Designing a minibinder against acyl carrier protein

The target was acyl carrier protein, a small helical protein that carries growing acyl chains during biosynthesis. The site was a mostly helical surface mixing nonpolar and charged side chains, and the binder was an 88-residue minibinder. Every structure here was computed, and every binding outcome was inferred from those models without measurement.

Target sequence: MTREPTKTGNHPRKETDMASNAEGPADLRAWLTGCVAQYLRRPETEIDPTVRLADYGLDSVYALALCGDIETHLDMRLSETLVWDYPTVDELAAHLEELVAAQQPAGAR

Starting binder: DDDDERLRRFRAAALAFMASASSRGGDDDDDDREIRRYLSSVFELASSDDPRDRAEASDSLIEVASSFSPDLRRRFLRRLRDFALARQ

Here is the predicted structure of the unmutated complex.
């Protein structure tokens, strides 16, 4: 078994966007739908993005857990009230898209 | 009664909640047991039929999470995730 040689400057890059990062709205919405489906133990196809998550039974404990998942996924600090302020997948994804766009390094914004 | 007293008690319970998860102790300490009971009662309030109970749980959980340093907050949210997934 051959060892791979290590490159000089092995310091990891900071702003590595991970090639298929969540740039478009569909990527964030799909990812959010998967998280919600996991907590509700429902197939993703049953999650209507216009329905309030509380109407599916997502209580405060789940709402904060979801906030933590989003923070880890996007590597950013978010408000603890995030899911209460944006209580559907549509609203939450749209808000997160705005936050991600505001972080673009030198983008068109 | 003061909201400060409730926040202080809940914050202590949340700290113990995170500490017991990091310790592999299967042994029951009276303090840990009492703190776990308090936290369980807040989780029951979160799913109560009474909207005042649900709001009290929401407010308490949000205030405690926002009172922690970033590292403790992340651990607390992760611990909540584990609890939420185990309830199913």
């Amino acid at each position: 078994m051959t060892r791979e040689p290590t490159k000089t400057g092995n310091h990891p890059r900071k702003e590595t966007d991970m090639a298929s990062n969540a740039e478009g709205p569909a990527d964030l919405r799909a990812w959010l739908t998967g998280c919600v489906a996991q907590y509700l133990r429902r197939p993703e196809t049953e999650i209507d993005p216009t329905v309030r998550l509380a109407d599916y039974g997502l209580d405060s404990v789940y709402a904060l857990a979801l906030c933590g998942d989003i923070e880890t996924h996007l590597d950013m600090r978010l408000s603890e009230t995030l899911v209460w302020d944006y209580p559907t997948v549509d609203e939450l994804a749209a808000h997160l898209e705005e936050l991600v766009a505001a972080q673009q390094p030198a983008g068109a914004r | 009664d003061d909201d400060d007293e409730r926040l202080r008690r809940f914050r202590a319970a949340a700290l113990a909640f995170m500490a017991s998860a990091s310790s592999r102790g299967g042994d029951d300490d009276d303090d840990d047991r009492e703190i776990r009971r308090y936290l369980s009662s807040v989780f029951e309030l979160a799913s109560s039929d009474d909207p005042r109970d649900r709001a009290e749980a929401s407010d308490s959980l949000i205030e405690v999470a926002s009172s922690f340093s970033p590292d403790l907050r992340r651990r607390f949210l992760r611990r909540l995730r584990d609890f939420a997934l185990a309830r199913q």

The starting design lay across target Tyr39, Val61, Tyr62 and Leu64, mainly through its third and fourth helices, and formed salt bridges with target Asp59, Asp69, Glu71 and Glu80. Each step mutated the reference, meaning the best design so far, and was compared with it.

The first step was A65K/F68L/R81H/L85M. Binder Ala65 grazed target Glu80, and binder Phe68, in a loop, had no steady contact. On helix 4, binder Arg81 touched target Tyr39 and Ala65 and paired with Asp69, while binder Leu85 lay against Tyr39. The set was predicted to improve binding, and all four mutations entered the reference. In a shifted pose, binder Lys65 formed a salt bridge with target Glu80, binder His81 hydrogen-bonded to target Asp69, and binder Met85 reached target Gln38 as well as Tyr39. Binder Leu68 stayed off the interface, and binder Ile62 left target Thr81 and Trp84. The new charge pair plausibly helped, though no mutation was isolated.

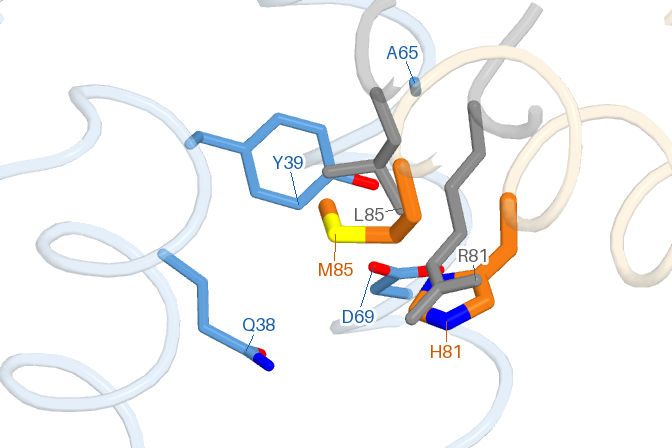
R81H and L85M near target Gln38, Tyr39 and Asp69, with old side chains gray, new ones orange and target residues blue. Dashes in these pictures mark polar contacts in a single prediction; the discussion ignores those that don't recur across predictions.

A57N/S58E changed two small residues on binder helix 3, both brushing target Val61, with Ser58 also near target Ser60 and Leu64. Predicted affinity was far lower. Neither new side chain held a contact, and the binder shifted, pulling its Phe43 and Ala46 off target Val61. Larger polar groups may fit poorly beside this nonpolar patch.

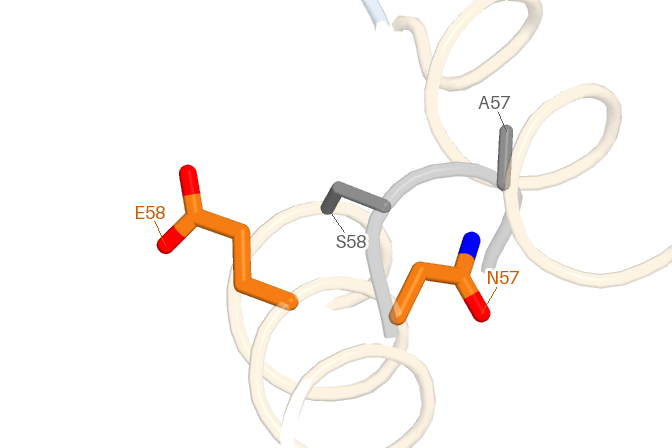
S58E and A57N, with the old binder laid onto the new pose and no target residue near enough to draw.

In L61E/K65E/A84G/M85F, binder Leu61 had rested on target Val61 and Leu64, and binder Lys65 had paired with target Glu80. Binder Ala84 had met target Tyr39 and Tyr62, and binder Met85 target Gln38 and Tyr39. The mutations were predicted to destabilize the complex severely, and no reliable pose emerged. Placing one carboxylate against nonpolar side chains and another beside a glutamate was probably costly.

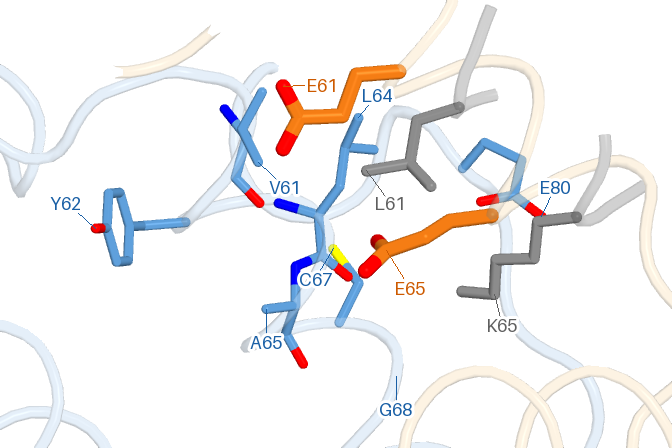
K65E and L61E laid onto the earlier pose, near target Val61, Leu64 and Glu80.

L61M/I62R altered neighbors on binder helix 3, where Leu61 contacted target Val61 and Leu64, and Ile62 contacted target Leu64 and Glu80. The modelled interaction got much weaker. Binder Met61 kept only target Leu64, and binder Arg62 touched target Glu80 without forming a salt bridge. Nonpolar packing seems to have been lost with no charge pair in return.

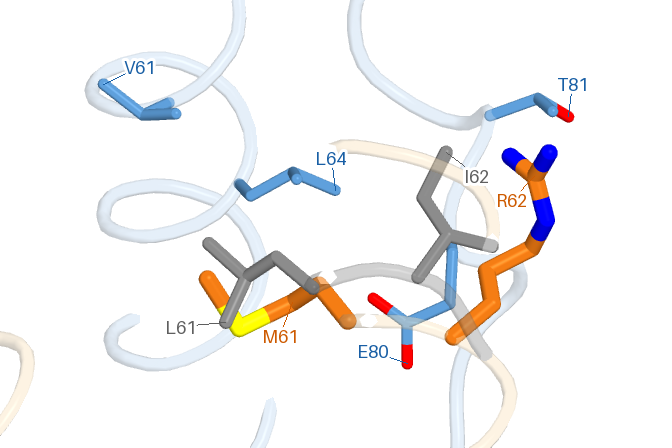
I62R and L61M beside target Val61, Leu64, Glu80 and Thr81.

V42Y/F43Y/A46S/R87H centered on binder helix 2. There Val42 skimmed target Val61, Ala46 sat against it, and Phe43 covered both it and target Tyr62; binder Arg87, in the tail, leaned on target Arg41. This variant was expected to be a far weaker binder and had no dependable placement. The added hydroxyls may have been hard to accommodate around a valine, which offers them no side-chain partner.

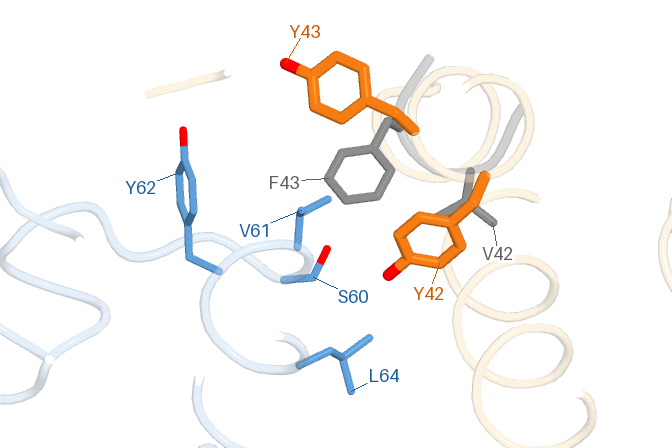
F43Y and V42Y near target Ser60, Val61, Tyr62 and Leu64.

K65Y/R73N replaced binder Lys65, the partner of target Glu80, and binder Arg73, which paired with target Glu71 while lying close to the like-charged target Arg77. The pair was predicted to impair binding sharply. The model could not settle on a pose, plausibly because both salt bridges to these glutamates were removed together.

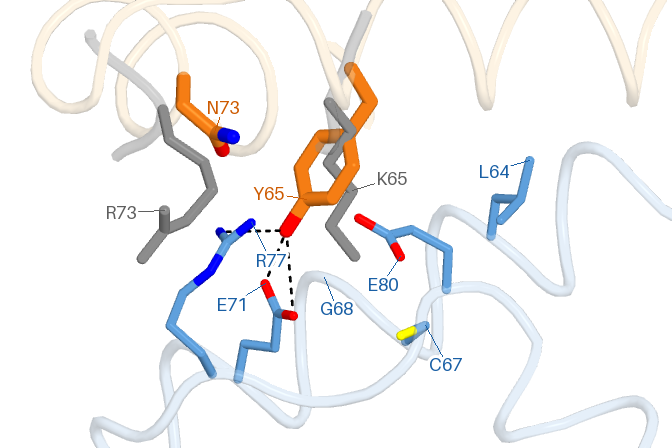
K65Y and R73N near target Glu71, Arg77 and Glu80.

Next came A46F/S58L/S66N/M85H. Binder Ala46 and Ser58 lay by target Val61, binder Ser66 hydrogen-bonded with target Arg77 through the backbone, and binder Met85 touched target Gln38 and Tyr39. Predicted affinity fell steeply, and the binder docked differently. Its Phe46 and Leu58 met target Leu64, its Asn66 had no steady partner, and its His85 moved over to target Thr81 and Trp84. The extra bulk near target Val61 may have prevented the earlier fit.

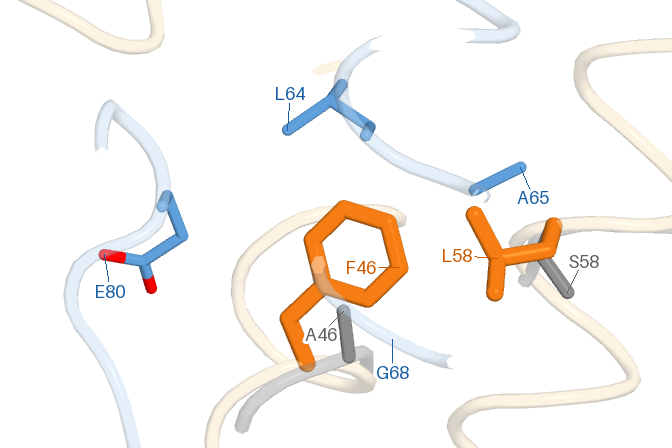
S58L and A46F near target Leu64 and Ala65, with the old binder laid onto the new pose.

S58V/L61F/K65N/R73I involved binder Ser58 and Leu61, both near target Val61 and Leu64, and binder Lys65 and Arg73, which paired with target Glu80 and Glu71. The modelled interaction became far weaker, with no trustworthy pose. As with K65Y/R73N, both positive charges were gone, although crowding by the larger nonpolar residues could also have contributed.

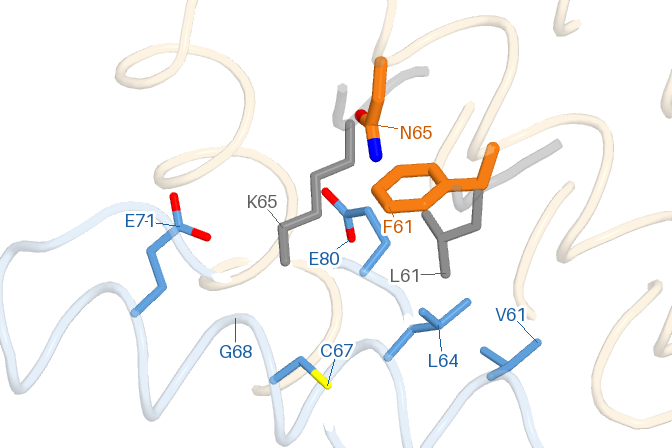
K65N and L61F laid onto the earlier pose, near target Val61, Leu64, Glu71 and Glu80.

L61M/L80P exchanged two binder leucines, Leu61 against target Val61 and Leu64, and Leu80 against target Ala65. It was predicted to destabilize the complex greatly, leaving the binder's position uncertain. Proline lacks the backbone NH that a helix needs and may have distorted helix 4, but L61M had also been part of an earlier loss.

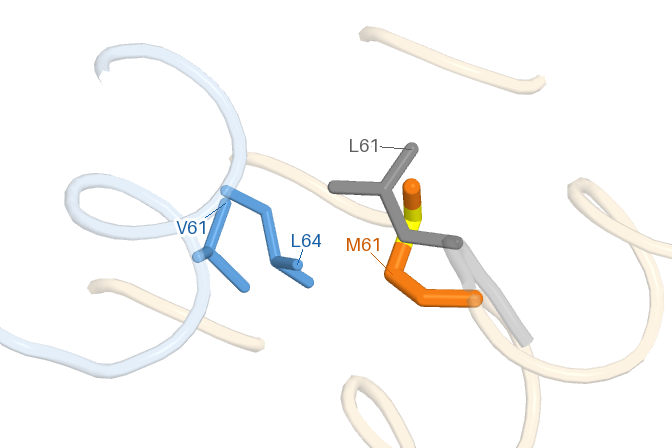
L61M laid onto the earlier pose, beside target Val61 and Leu64.

K65E/A84S reversed the charge of binder Lys65, opposite target Glu80, and added a hydroxyl to binder Ala84, which lay against target Tyr39 and Tyr62. The result was expected to be a much weaker binder, and no convincing complex was found. Turning attraction into repulsion was the likeliest cause, though the serine's share was unknown.

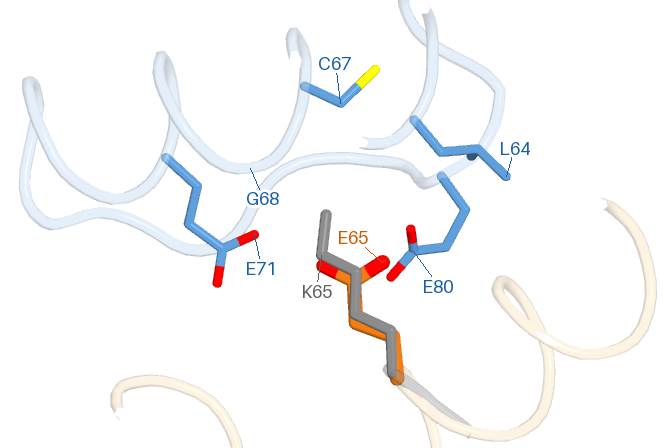
K65E laid onto the earlier pose, near target Leu64, Glu71 and Glu80.

In V42A/A57V/I62T/A84E, binder Val42 and Ala57 had only grazed target Val61. Binder Ile62 had contacted target Leu64 and Glu80, and binder Ala84 target Tyr39 and Tyr62. Predicted affinity was much lower, and the pose was unresolved. Threonine offered less nonpolar surface, and glutamate may have been costly to bury against the aromatic rings.

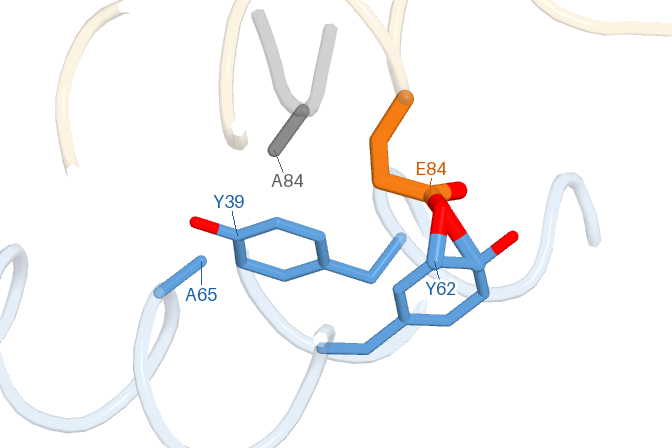
A84E beside target Tyr39, Tyr62 and Ala65.

F10L/I62M changed binder Phe10, on helix 1 with no steady target contact, and binder Ile62, against target Leu64 and Glu80. The pair was predicted to stabilize the complex, and both mutations were carried into the reference. Binder Met62 kept those neighbors and extended to target Thr81 and Trp84, while binder Ser58 settled onto target Ser60. Methionine's long, flexible, uncharged chain probably suited this surface. Binder Leu10 made no steady contact, but an effect through the fold could not be excluded.

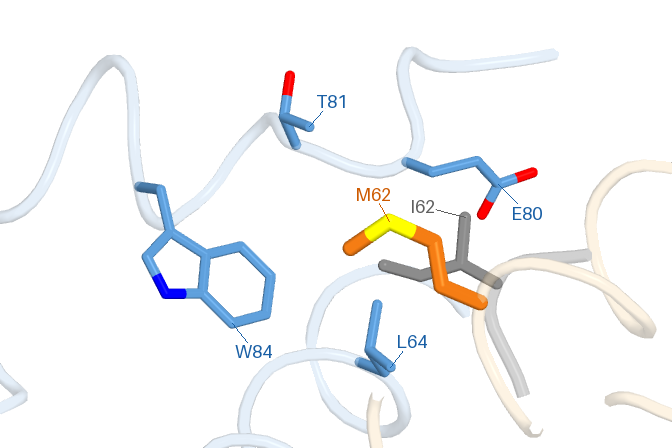
I62M among target Leu64, Glu80, Thr81 and Trp84.

M62W/L80V/A84Y/M85Q replaced binder Met62, which spanned target Leu64 to Trp84, and three residues of helix 4: Leu80 on target Ala65, Ala84 on target Tyr39 and Tyr62, and Met85 on target Gln38 and Tyr39. The set was predicted to impair binding severely and gave no credible pose. Rigid aromatic rings may have been too large at binder positions 62 and 84.

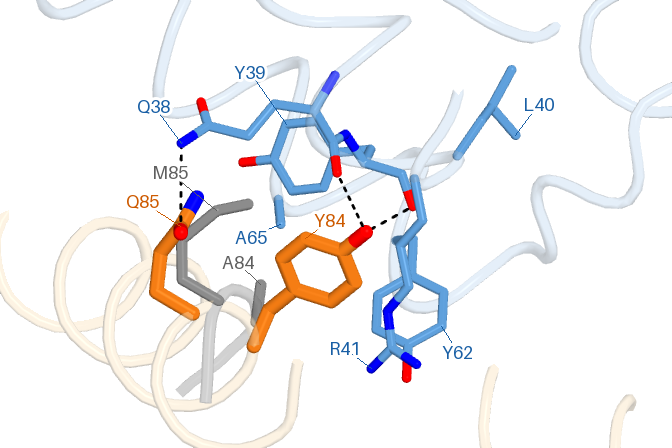
A84Y and M85Q near target Gln38, Tyr39, Arg41 and Tyr62.

V42A/L61F/A84E/M85K acted on binder Val42 and Leu61, both now resting on target Val61, and on binder Ala84 and Met85, both against target Tyr39. The modelled interaction weakened greatly, and the binder could not be placed with confidence. Charges beside the tyrosine and reshaped packing around the valine were both plausible causes.

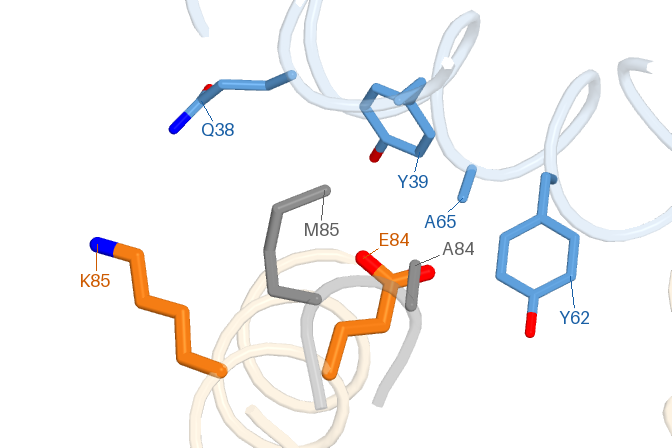
A84E and M85K laid onto the earlier pose, near target Gln38, Tyr39 and Tyr62.

M62A/K65A trimmed binder Met62, which touched target Leu64, Glu80, Thr81 and Trp84, and binder Lys65, which paired with Glu80. Predicted affinity dropped a long way. Both alanines made only glancing contact, and binder Ser66 also lost its packing on target Glu80. This supported the joint value of the two long side chains without separating their contributions.

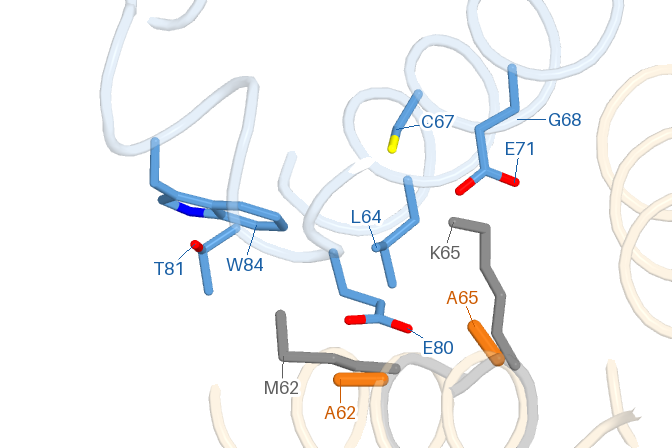
M62A and K65A near target Leu64, Glu80, Thr81 and Trp84.

L61F/S66H put rings in place of binder Leu61, on target Val61 and Leu64, and binder Ser66, which met target Arg77 and Glu80. The variant was expected to be a far weaker binder. Binder Phe61 traded target Val61 for Glu80, binder His66 hydrogen-bonded to Glu80, and new salt bridges formed with target Glu71 and Asp59. However, binder Val42 and Ala46 left target Val61, and binder Phe43 left target Tyr62. The polar gains apparently could not repay the lost packing.

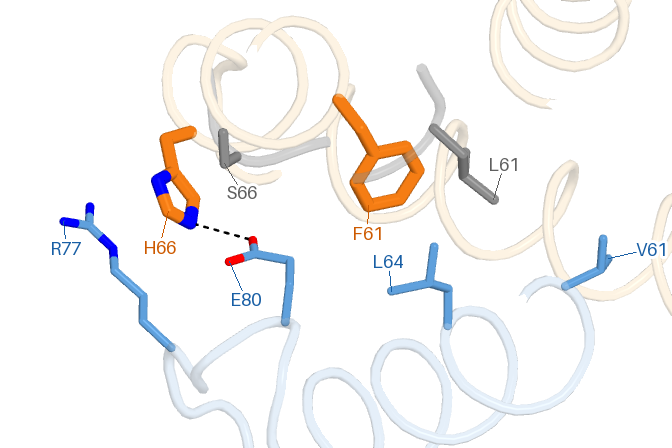
L61F and S66H near target Val61, Leu64, Arg77 and Glu80.

R54E/S58G changed binder Arg54, which formed a salt bridge with target Asp59, and binder Ser58, which sat against target Ser60 and Val61. It was predicted to destabilize the complex heavily, and no firm pose remained. Glutamate would likely repel the aspartate, and glycine could have loosened helix 3.

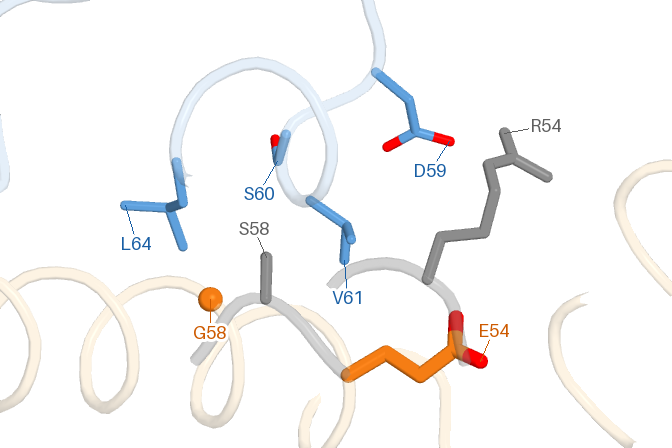
S58G and R54E laid onto the earlier pose, near target Asp59, Ser60 and Val61.

F43L/A84M shrank binder Phe43, which lay on target Val61 and Tyr62, and lengthened binder Ala84, against target Tyr39 and Tyr62. Predicted affinity was lower, and the reference stood. Binder Leu43 lost target Tyr62 and scarcely reached Val61, while binder Met84 kept both tyrosines and added Val61. The methionine seemed to fit but perhaps could not make up for the missing ring.

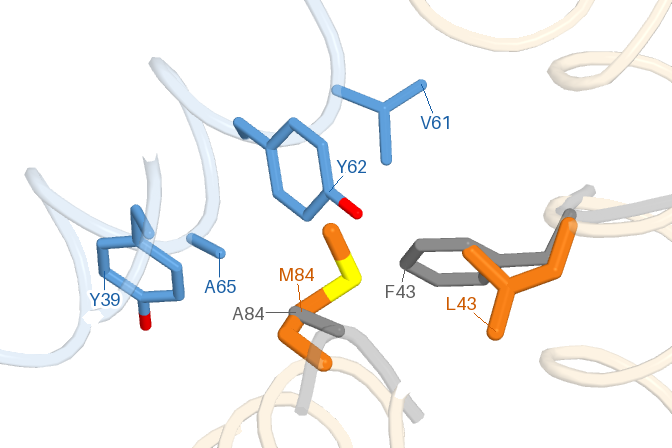
A84M and F43L near target Tyr39, Val61 and Tyr62.

The best design overall carried F10L/I62M/A65K/F68L/R81H/L85M. It had a confidently modelled interface and was expected to be a far stronger binder than the start.

Final binder: DDDDERLRRLRAAALAFMASASSRGGDDDDDDREIRRYLSSVFELASSDDPRDRAEASDSLMEVKSSLSPDLRRRFLRRLHDFAMARQ

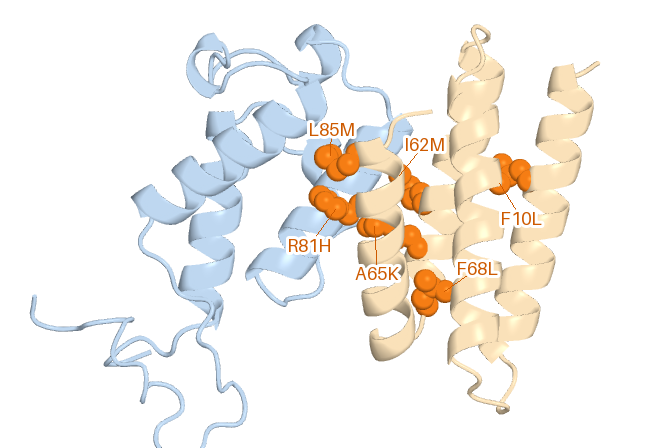
The whole final complex, with the target pale blue, the binder pale orange and side chains that differ from the start as orange spheres.

For this target, the predictions favored close nonpolar packing around its Val61, Tyr62 and Leu64, supplied by binder Val42, Phe43, Ala46 and Leu61, with a small Ser58 alongside. Binder position 62 did best with a long, flexible methionine reaching target Thr81 and Trp84. On binder helix 4, Leu77 and Leu80 covered target Gly68 and Ala65, while Ala84 and Met85 gave target Tyr39 uncharged partners.

Around that core, the models favored positive residues facing the target's acids: binder Arg54 for Asp59, Lys65 for Glu80, and Arg73 for Glu71 and Glu80. Binder His81 supplied a hydrogen bond to target Asp69. Because mutations always came in groups, these preferences were inferences, and the contacts gave no reason to require binder Leu10 or Leu68. The predictions argued against acidic residues opposite the target's acids, charges against its nonpolar patch or tyrosines, added bulk at binder positions 46, 58 and 61, proline or glycine in the contact helices, and polar contacts gained at the cost of packing on target Val61.